How can a small helical protein cover a surface where oily side chains lie among charges and exposed backbone? Burying the first is rewarding, but the others need partners to replace the water they lose. A 91-residue minibinder faces this problem on GEO10396p1, from the melanogaster group. Every structure and binding effect described here comes from computation, not experiment.

Target: MSSSSSEAIQLQTNDGVIHTVDMRFALQICPVRNMIMQERQKNLHTDDVIPLPRVDAKNLRFIIKWWTSVQNLDENLLTMGKRKLKQLLTAEHANHQFLLQIILAADYLQMEKFLLISTHLMADALNECESVEEIRRKFFWNKV

Starting binder: MSKEEKKKEQEEKYELFMEKIDVLQEEALENNGDSAATVRVLIRIFEAAFPQFMAEISDDLPELKKELEEKRKKKMKELEELEKKFEEEEQ

Predicted structure:
């Protein structure tokens, strides 16, 4: 039995696309983490593709980009994780409607670290607006 | 600033933030329809902004709030322990 089978995890999003990720990222996704630990407890090593039926490829790719930018941070995950997330949203020209959908996807996946960071960023963004009307214009219909 | 003026300002900030949360709820429900997930996410967003106030508005369900916080802390601790174990195996 080869130890190389535990180095990469294959995830399939709801559009059929297969994403190969490393173990560190796979551990962020609670149901995937539970499957991996259950296989290790039973001494099983499979290369099976793990389906993520309620997550699309665009959302998963975004979360992977964020993880890649923060995975080597030691401390200050909340502060630095928020900064990197905000930078990524800006670079992707993503609005806060997209952020909201990503947070909902992370809730489905029970991604504890991403949920912590992303909900704090959304709270900051809401507090920066002076009115509900500003939120409707800036977050949902105010893209260039 | 008097205590009375500070309390009124905090209540106004809370009321405005709750109106903002209503907008997010509208958008979330229009796009997915999973009301339980929407509520969980909105609670997390509110907790991020007003951590001390959650104890006051959850007077009717203090046990549920405590249970959710304990589950979140446990899951985070388990994740951190697994990450450390796998990093040691890589070395």
């Amino acid at each position: 039995m080869s130890s190389s089978s535990s180095e990469a995890i294959q995830l399939q999003t709801n559009d059929g696309v297969i994403h190969t990720v490393d173990m560190r990222f796979a551990l962020q996704i609670c149901p995937v983490r539970n499957m991996i630990m259950q296989e290790r407890q039973k001494n099983l090593h499979t290369d099976d593709v793990i389906p993520l039926p309620r997550v699309d490829a665009k959302n998963l790719r975004f979360i992977i980009k964020w993880w890649t930018s923060v995975q080597n941070l030691d401390e200050n995950l909340l502060t630095m994780g928020k900064r990197k997330l905000k930078q990524l949203l800006t670079a992707e020209h993503a609005n806060h409607q997209f952020l909201l959908q990503i947070i909902l996807a992370a809730d489905y996946l029970q991604m504890e670290k991403f949920l912590l960071i992303s909900t704090h960023l959304m709270a900051d963004a809401l507090n920066e607006c002076e009115s509900v009307e500003e939120i409707r214009r800036k977050f949902f219909w105010n893209k260039v | 600033m008097s205590k009375e003026e500070k309390k009124k300002e905090q209540e106004e900030k809370y009321e405005l933030f709750m109106e903002k949360i209503d907008v997010l709820q509208e958008e979330a429900l229009e796009n997915n329809g999973d009301s339980a997930a929407t509520v969980r996410v909105l609670i997390r967003i509110f907790e991020a902004a007003f951590p001390q106030f959650m104890a006051e508005i959850s007077d009717d369900l203090p046990e549920l709030k405590k249970e959710l916080e304990e589950k979140r802390k446990k899951k985070m601790k388990e994740l951190e322990e697994l990450e450390k174990k796998f990093e040691e195996e890589e070395q």

Each mutant is made from the baseline, the best design so far. Residues belong to the binder unless introduced as the target's.

## Mutant 1

Problem: K20 hydrogen-bonds to the backbone of target L126 and C129, I45 rests against target T119, M122 and A123, and M76 and L79 meet target K113. Do K20E, I45N, M76Q and L79Y improve binding?

Solution: No, predicted binding falls sharply, and no reliable pose emerges. Reversing a charge and making a packed side chain polar may both contribute.

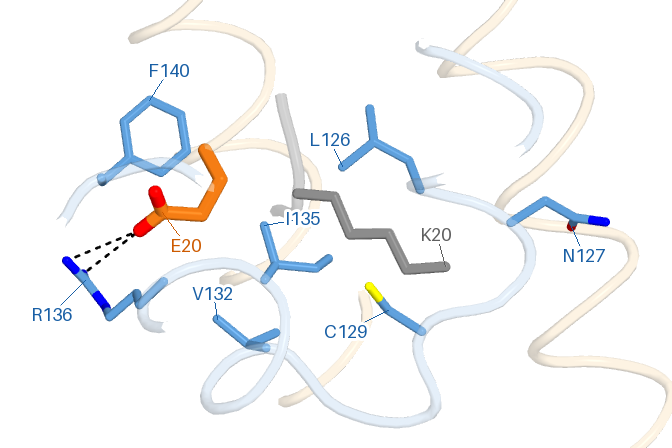
K20E near target L126, C129 and I135, with the old side chain gray, the new orange and the target's residues blue. These views use one predicted model apiece and draw its polar contacts as dashes; the text goes by what most predictions agree on, which may be fewer bonds.

## Mutant 2

Problem: R44, in helix 2, lies against target L115 and T119. Is the binder worse after R44K?

Solution: No, it is predicted to bind about equally. Lysine keeps target T119 and forms a salt bridge with target D107, so either long cation seems acceptable.

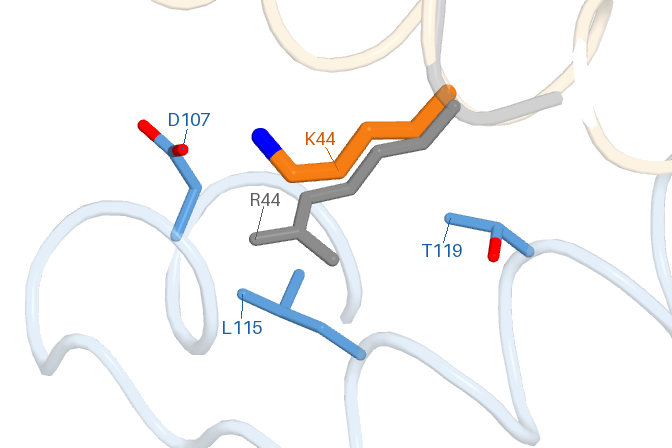
R44K beside target D107, L115 and T119.

## Mutant 3

Problem: E19 grazes target V132, A48 meets target H120, and K75 and L79 reach target E112 and K113, respectively. Would E19D, A48S, K75E and L79V strengthen binding?

Solution: No, modelled binding weakens greatly. D19 contacts target V132 and S48 hydrogen-bonds to target H120, but positions 75 and 79 disengage, perhaps outweighing those gains.

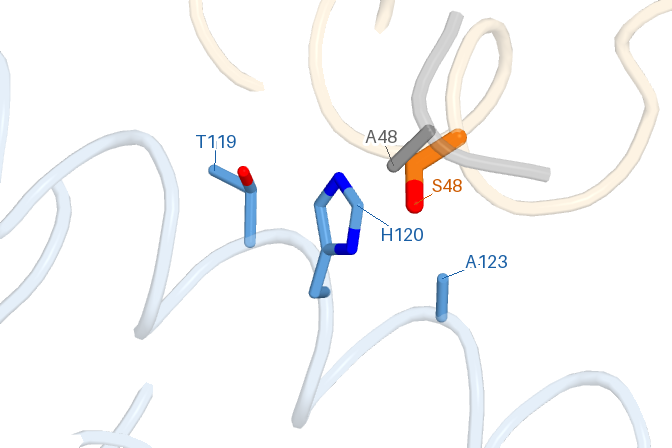
A48S beside target T119, H120 and A123.

## Mutant 4

Problem: E26 pairs with target R136, A48 meets target H120, and T38 and E90 skim the target. Do E26D, T38E, A48V and E90R improve, impair or maintain binding?

Solution: They are expected to impair it. V48 adds target A123, but the shorter D26 loses its salt bridge and K20 its bond to target C129, both plausible costs.

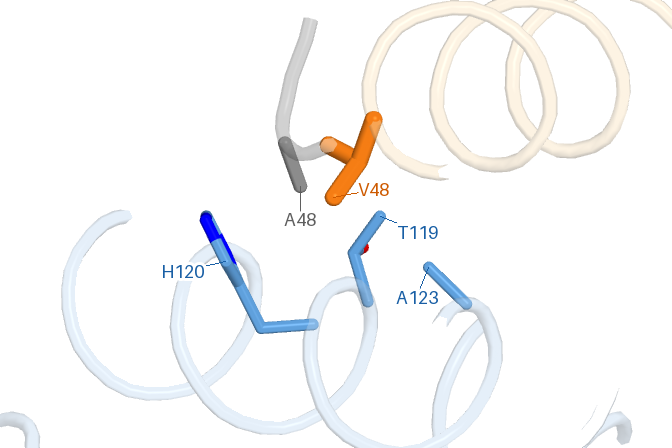
A48V beside target H120 and A123.

## Mutant 5

Problem: E26, in helix 1, forms a salt bridge with target R136. Is E26Q favorable?

Solution: It is predicted to be neutral. Glutamine only brushes the arginine, suggesting that this charge pair contributes little.

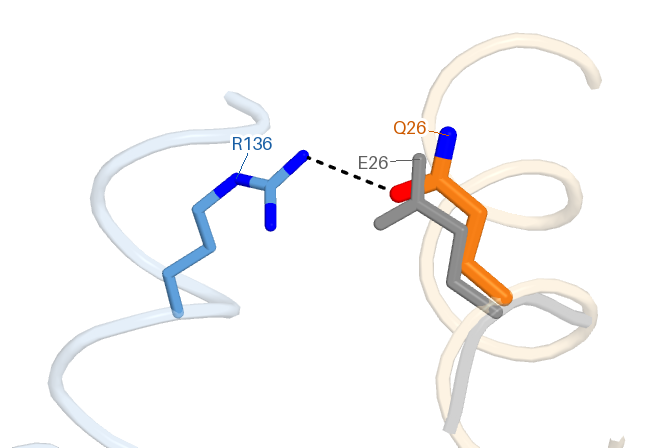
E26Q near target R136.

## Mutant 6

Problem: F17 contacts target L126 and N127, V23 target R136 and F140, M76 target E112, and L82 target M37. Are F17Y, V23D, M76K and L82G together affinity-enhancing, reducing or neutral?

Solution: Strongly reducing, by prediction, with no dependable placement. Aspartate may resist burial, and glycine may loosen helix 3.

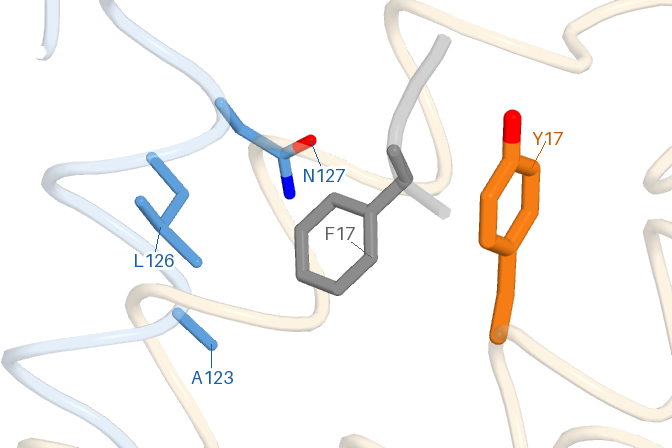
F17Y overlaid near target L126 and N127.

## Mutant 7

Problem: F17 covers target L126, R40 pairs with target D107, and L16 and N31 are peripheral. Do L16F, F17D, N31H and R40W make the binder bind better?

Solution: No, computed binding is far worse and the pose uncertain. Losing aromatic packing and a salt bridge together could explain this.

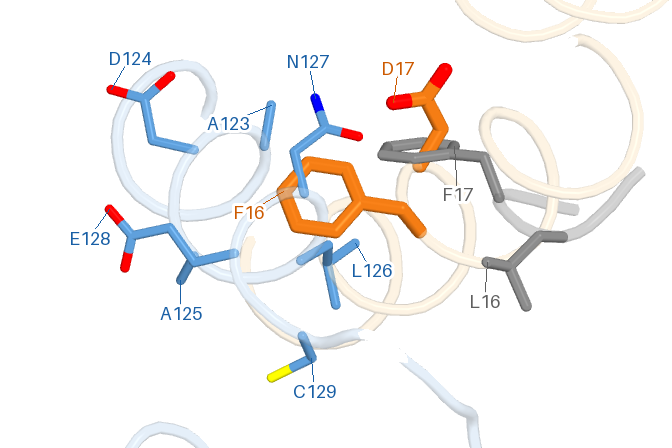
F17D and L16F overlaid near target L126, N127 and E128.

## Mutant 8

Problem: F17 meets target L126, L79 lies among target L27, Q28, R33 and K113, and A28 and E90 make glancing contact. Is the binder worse after F17Y, A28I, L79E and E90H?

Solution: Yes, predicted binding declines. I28 reaches target L100, but Y17 and E79 hold no lasting contacts, which probably costs more.

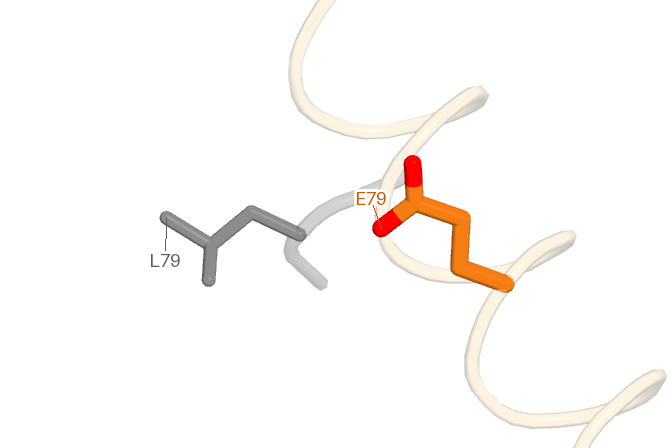
L79E in overlay, with no target residue close enough to draw.

## Mutant 9

Problem: K20 bonds to target backbone, L24 and I45 share target M122, and T38 skims target L104. Would K20W, L24V, T38I and I45K strengthen binding?

Solution: No, it is expected to weaken severely, and no convincing pose remains. Lost hydrogen bonds and a charge in the hydrophobic center are possible causes.

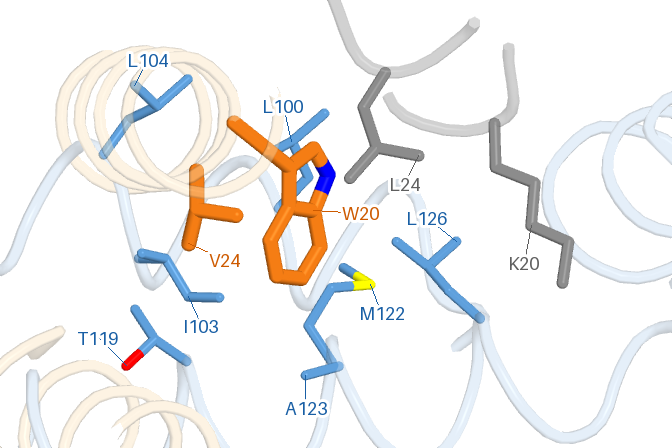
K20W and L24V overlaid near target L100, M122 and L126.

## Mutant 10

Problem: F17 and K20 engage target L126, E19 grazes target V132, and A48 meets target H120. Do F17R, E19M, K20Y and A48E improve, impair or maintain binding?

Solution: They impair modelled binding. The binder shifts, and although M19 and Y20 contact target V132, R17 disengages and Y20 bonds only to target C129. A looser hold on target L126 may be responsible.

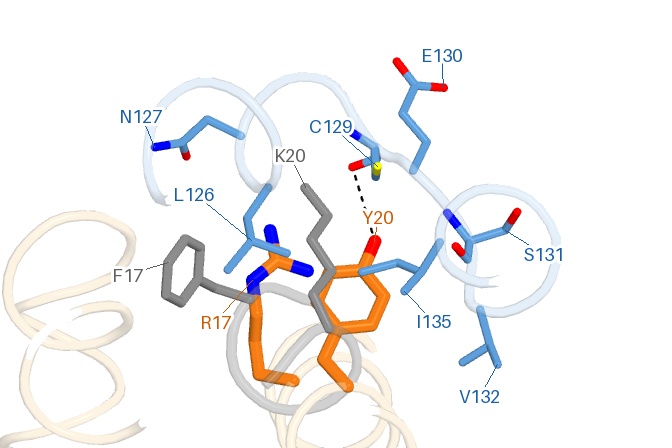
K20Y and F17R near target L126, C129 and V132.

## Mutant 11

Problem: V23 and E27 touch target F140, A28 skims target L100, and R44 lies along target L115 and T119. Are V23Q, E27S, A28T and R44H favorable?

Solution: No, they are predicted to be very unfavorable. The binder moves and the mutated residues make faint contact at most, suggesting that shorter or more polar replacements cannot sustain the packing.

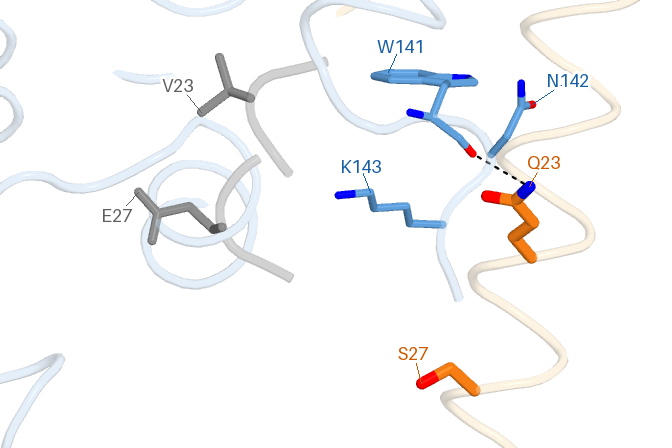
V23Q and E27S overlaid near target W141, N142 and K143.

## Mutant 12

Problem: E19, in helix 1, only grazes target V132. Is E19K affinity-enhancing, reducing or neutral?

Solution: Strongly enhancing, by prediction, and this becomes the baseline. Lysine also just grazes that valine, so contacts do not explain the gain. A better charge match with target E130 is one possibility.

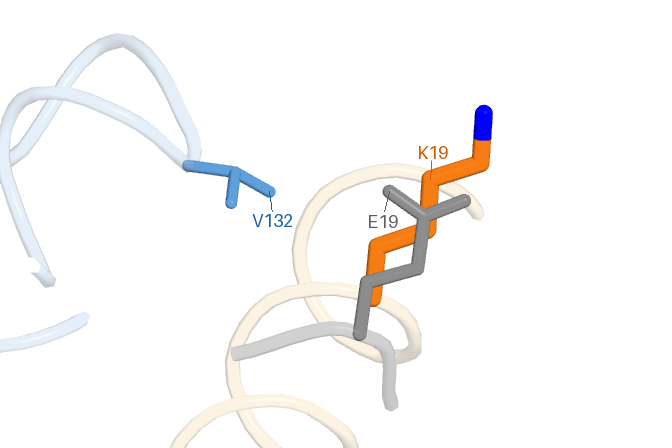
E19K near target V132.

## Mutant 13

Problem: E26 pairs with target R136, T38 skims target L104, A48 meets target H120, and Q52 hydrogen-bonds to target N127. Do E26D, T38S, A48G and Q52K improve binding?

Solution: Yes, predicted binding rises, and all four join E19K in the baseline. S38 contacts target W141, and K52 pairs with target D124 despite nearby target K82, while D26 and G48 lose contact. The new packing or salt bridge may help, but neither is isolated here.

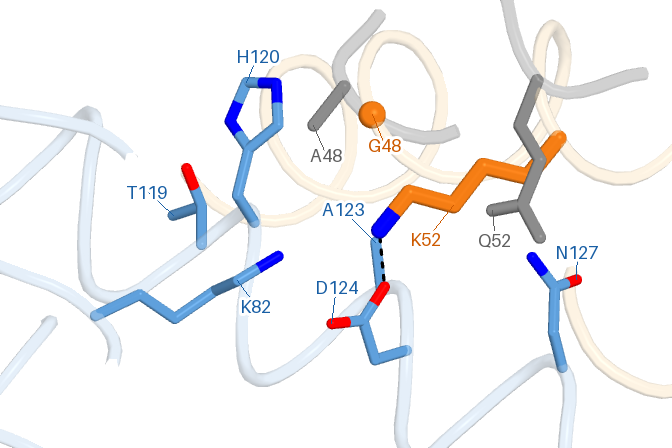
Q52K and A48G near target K82, H120 and D124.

## Mutant 14

Problem: A28 now rests against target W141. Is the binder worse after A28I?

Solution: No, computed binding is about the same. Isoleucine contacts target L100 and F140 instead, apparently an even hydrophobic trade, and is not kept.

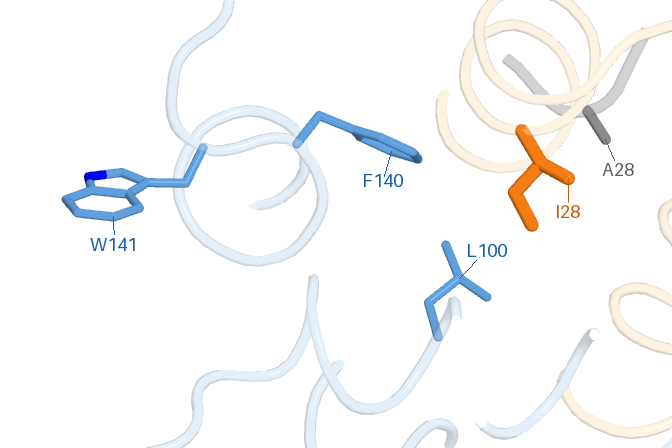
A28I near target L100, F140 and W141.

## Mutant 15

Problem: L24, S38 and V41 all engage target W141, while I45 covers target T119, M122 and A123. Would L24F, S38T, V41I and I45V strengthen binding?

Solution: No, predicted binding holds level and the baseline stands. F24 adds target M122 and F140, I41 adds target L104, and V45 keeps isoleucine's partners. Conservative hydrophobic swaps seem tolerated together.

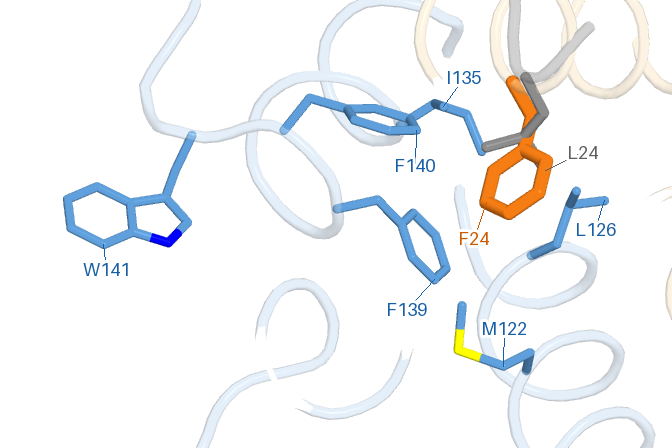
L24F among target M122, L126, F139 and F140.

## Mutant 16

Problem: K19 grazes target V132, G48 skims target H120, and I57 and E83 lack stable target contacts. Do K19E, G48A, I57G and E83L improve, impair or maintain binding?

Solution: They are expected to maintain it, and none is kept. A48 again presses against target H120. Since E19 returns without net cost, lysine's benefit may depend on context, or the other mutations may compensate.

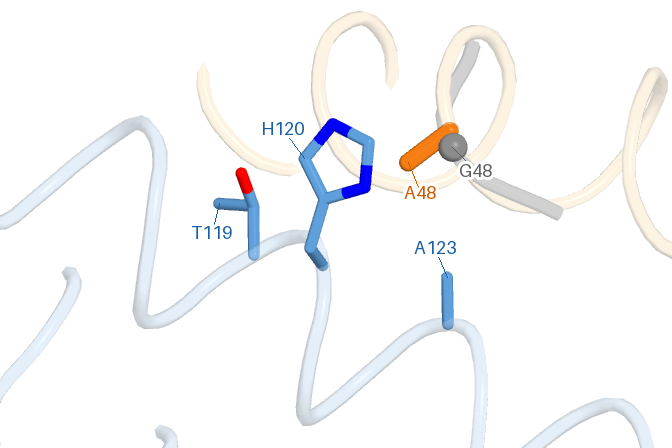
G48A beside target T119, H120 and A123.

## Mutant 17

Problem: S38, in helix 2, touches target W141. Is S38T favorable?

Solution: It is neutral in the model, so serine stays. Threonine merely skims target L104, while L24 and E27 exchange target W141 for target F140. Either aromatic partner seems to serve.

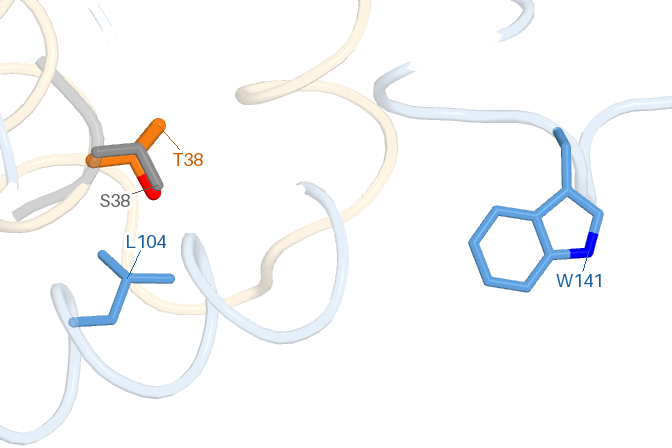
S38T near target L104 and W141.

## Mutant 18

Problem: K20 lies against target I135 and hydrogen-bonds to the backbone of target L126 and C129. Is K20L affinity-enhancing, reducing or neutral?

Solution: It greatly reduces predicted affinity. Leucine still touches these residues but cannot donate hydrogen bonds to their carbonyls, so lysine's charged tip probably matters more than its packing.

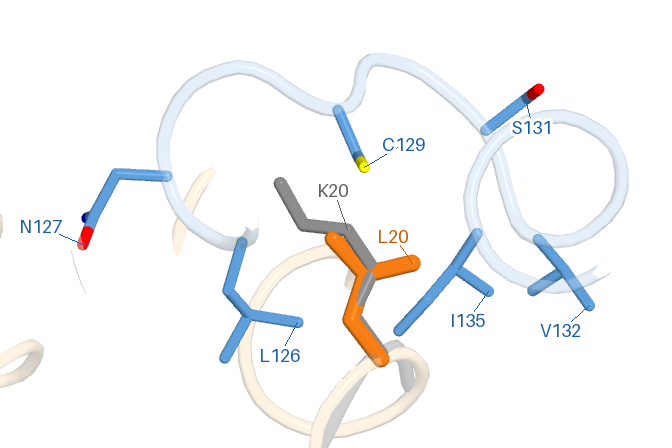
K20L near target L126, C129 and I135.

## Mutant 19

Problem: I45, in helix 2, nestles among target T119, M122 and A123. Does I45Y improve binding?

Solution: No, modelled binding drops steeply. The pose shifts as tyrosine meets target A123 and L126 and hydrogen-bonds to target N127. The ring is probably too large for isoleucine's niche.

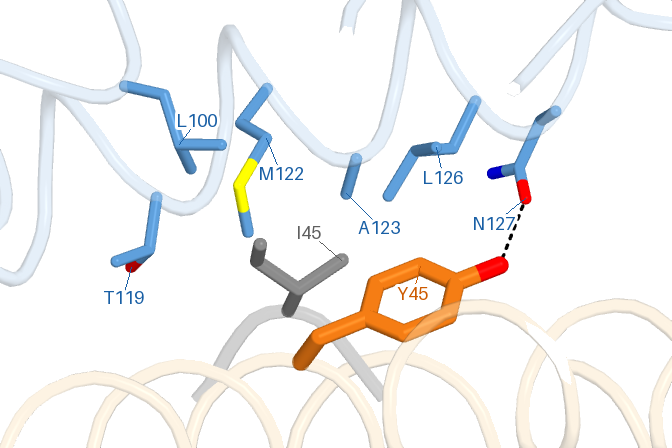
I45Y near target M122, A123, L126 and N127.

## What the target wants

The best design is mutant 13, carrying E19K, E26D, T38S, A48G and Q52K, and it is predicted to bind far better than the start.

Final binder: MSKEEKKKEQEEKYELFMKKIDVLQDEALENNGDSAASVRVLIRIFEGAFPKFMAEISDDLPELKKELEEKRKKKMKELEELEKKFEEEEQ

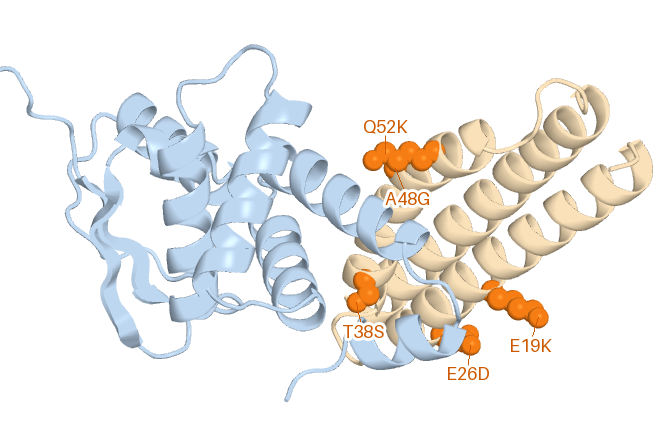
The final complex, with the target pale blue, the binder pale orange and side chains that differ from the start as orange spheres.

Helices 1 and 2 carry the final interface. The predictions most clearly favor lysine at 20, bonding to the backbone of target L126 and C129, and a compact, branched hydrophobe at 45. Combined mutations suggest keeping 17, 23 and 24 nonpolar. Cations at 40, 44 and 52 complement target D107, E112 and D124, while lysine at 19 helps in at least one setting.

The models allow modest changes at 26, 28 and 38. They disfavor trading the hydrogen bonds of K20 for packing alone, placing a bulky ring at 45 and, less certainly, putting charges into the hydrophobic center.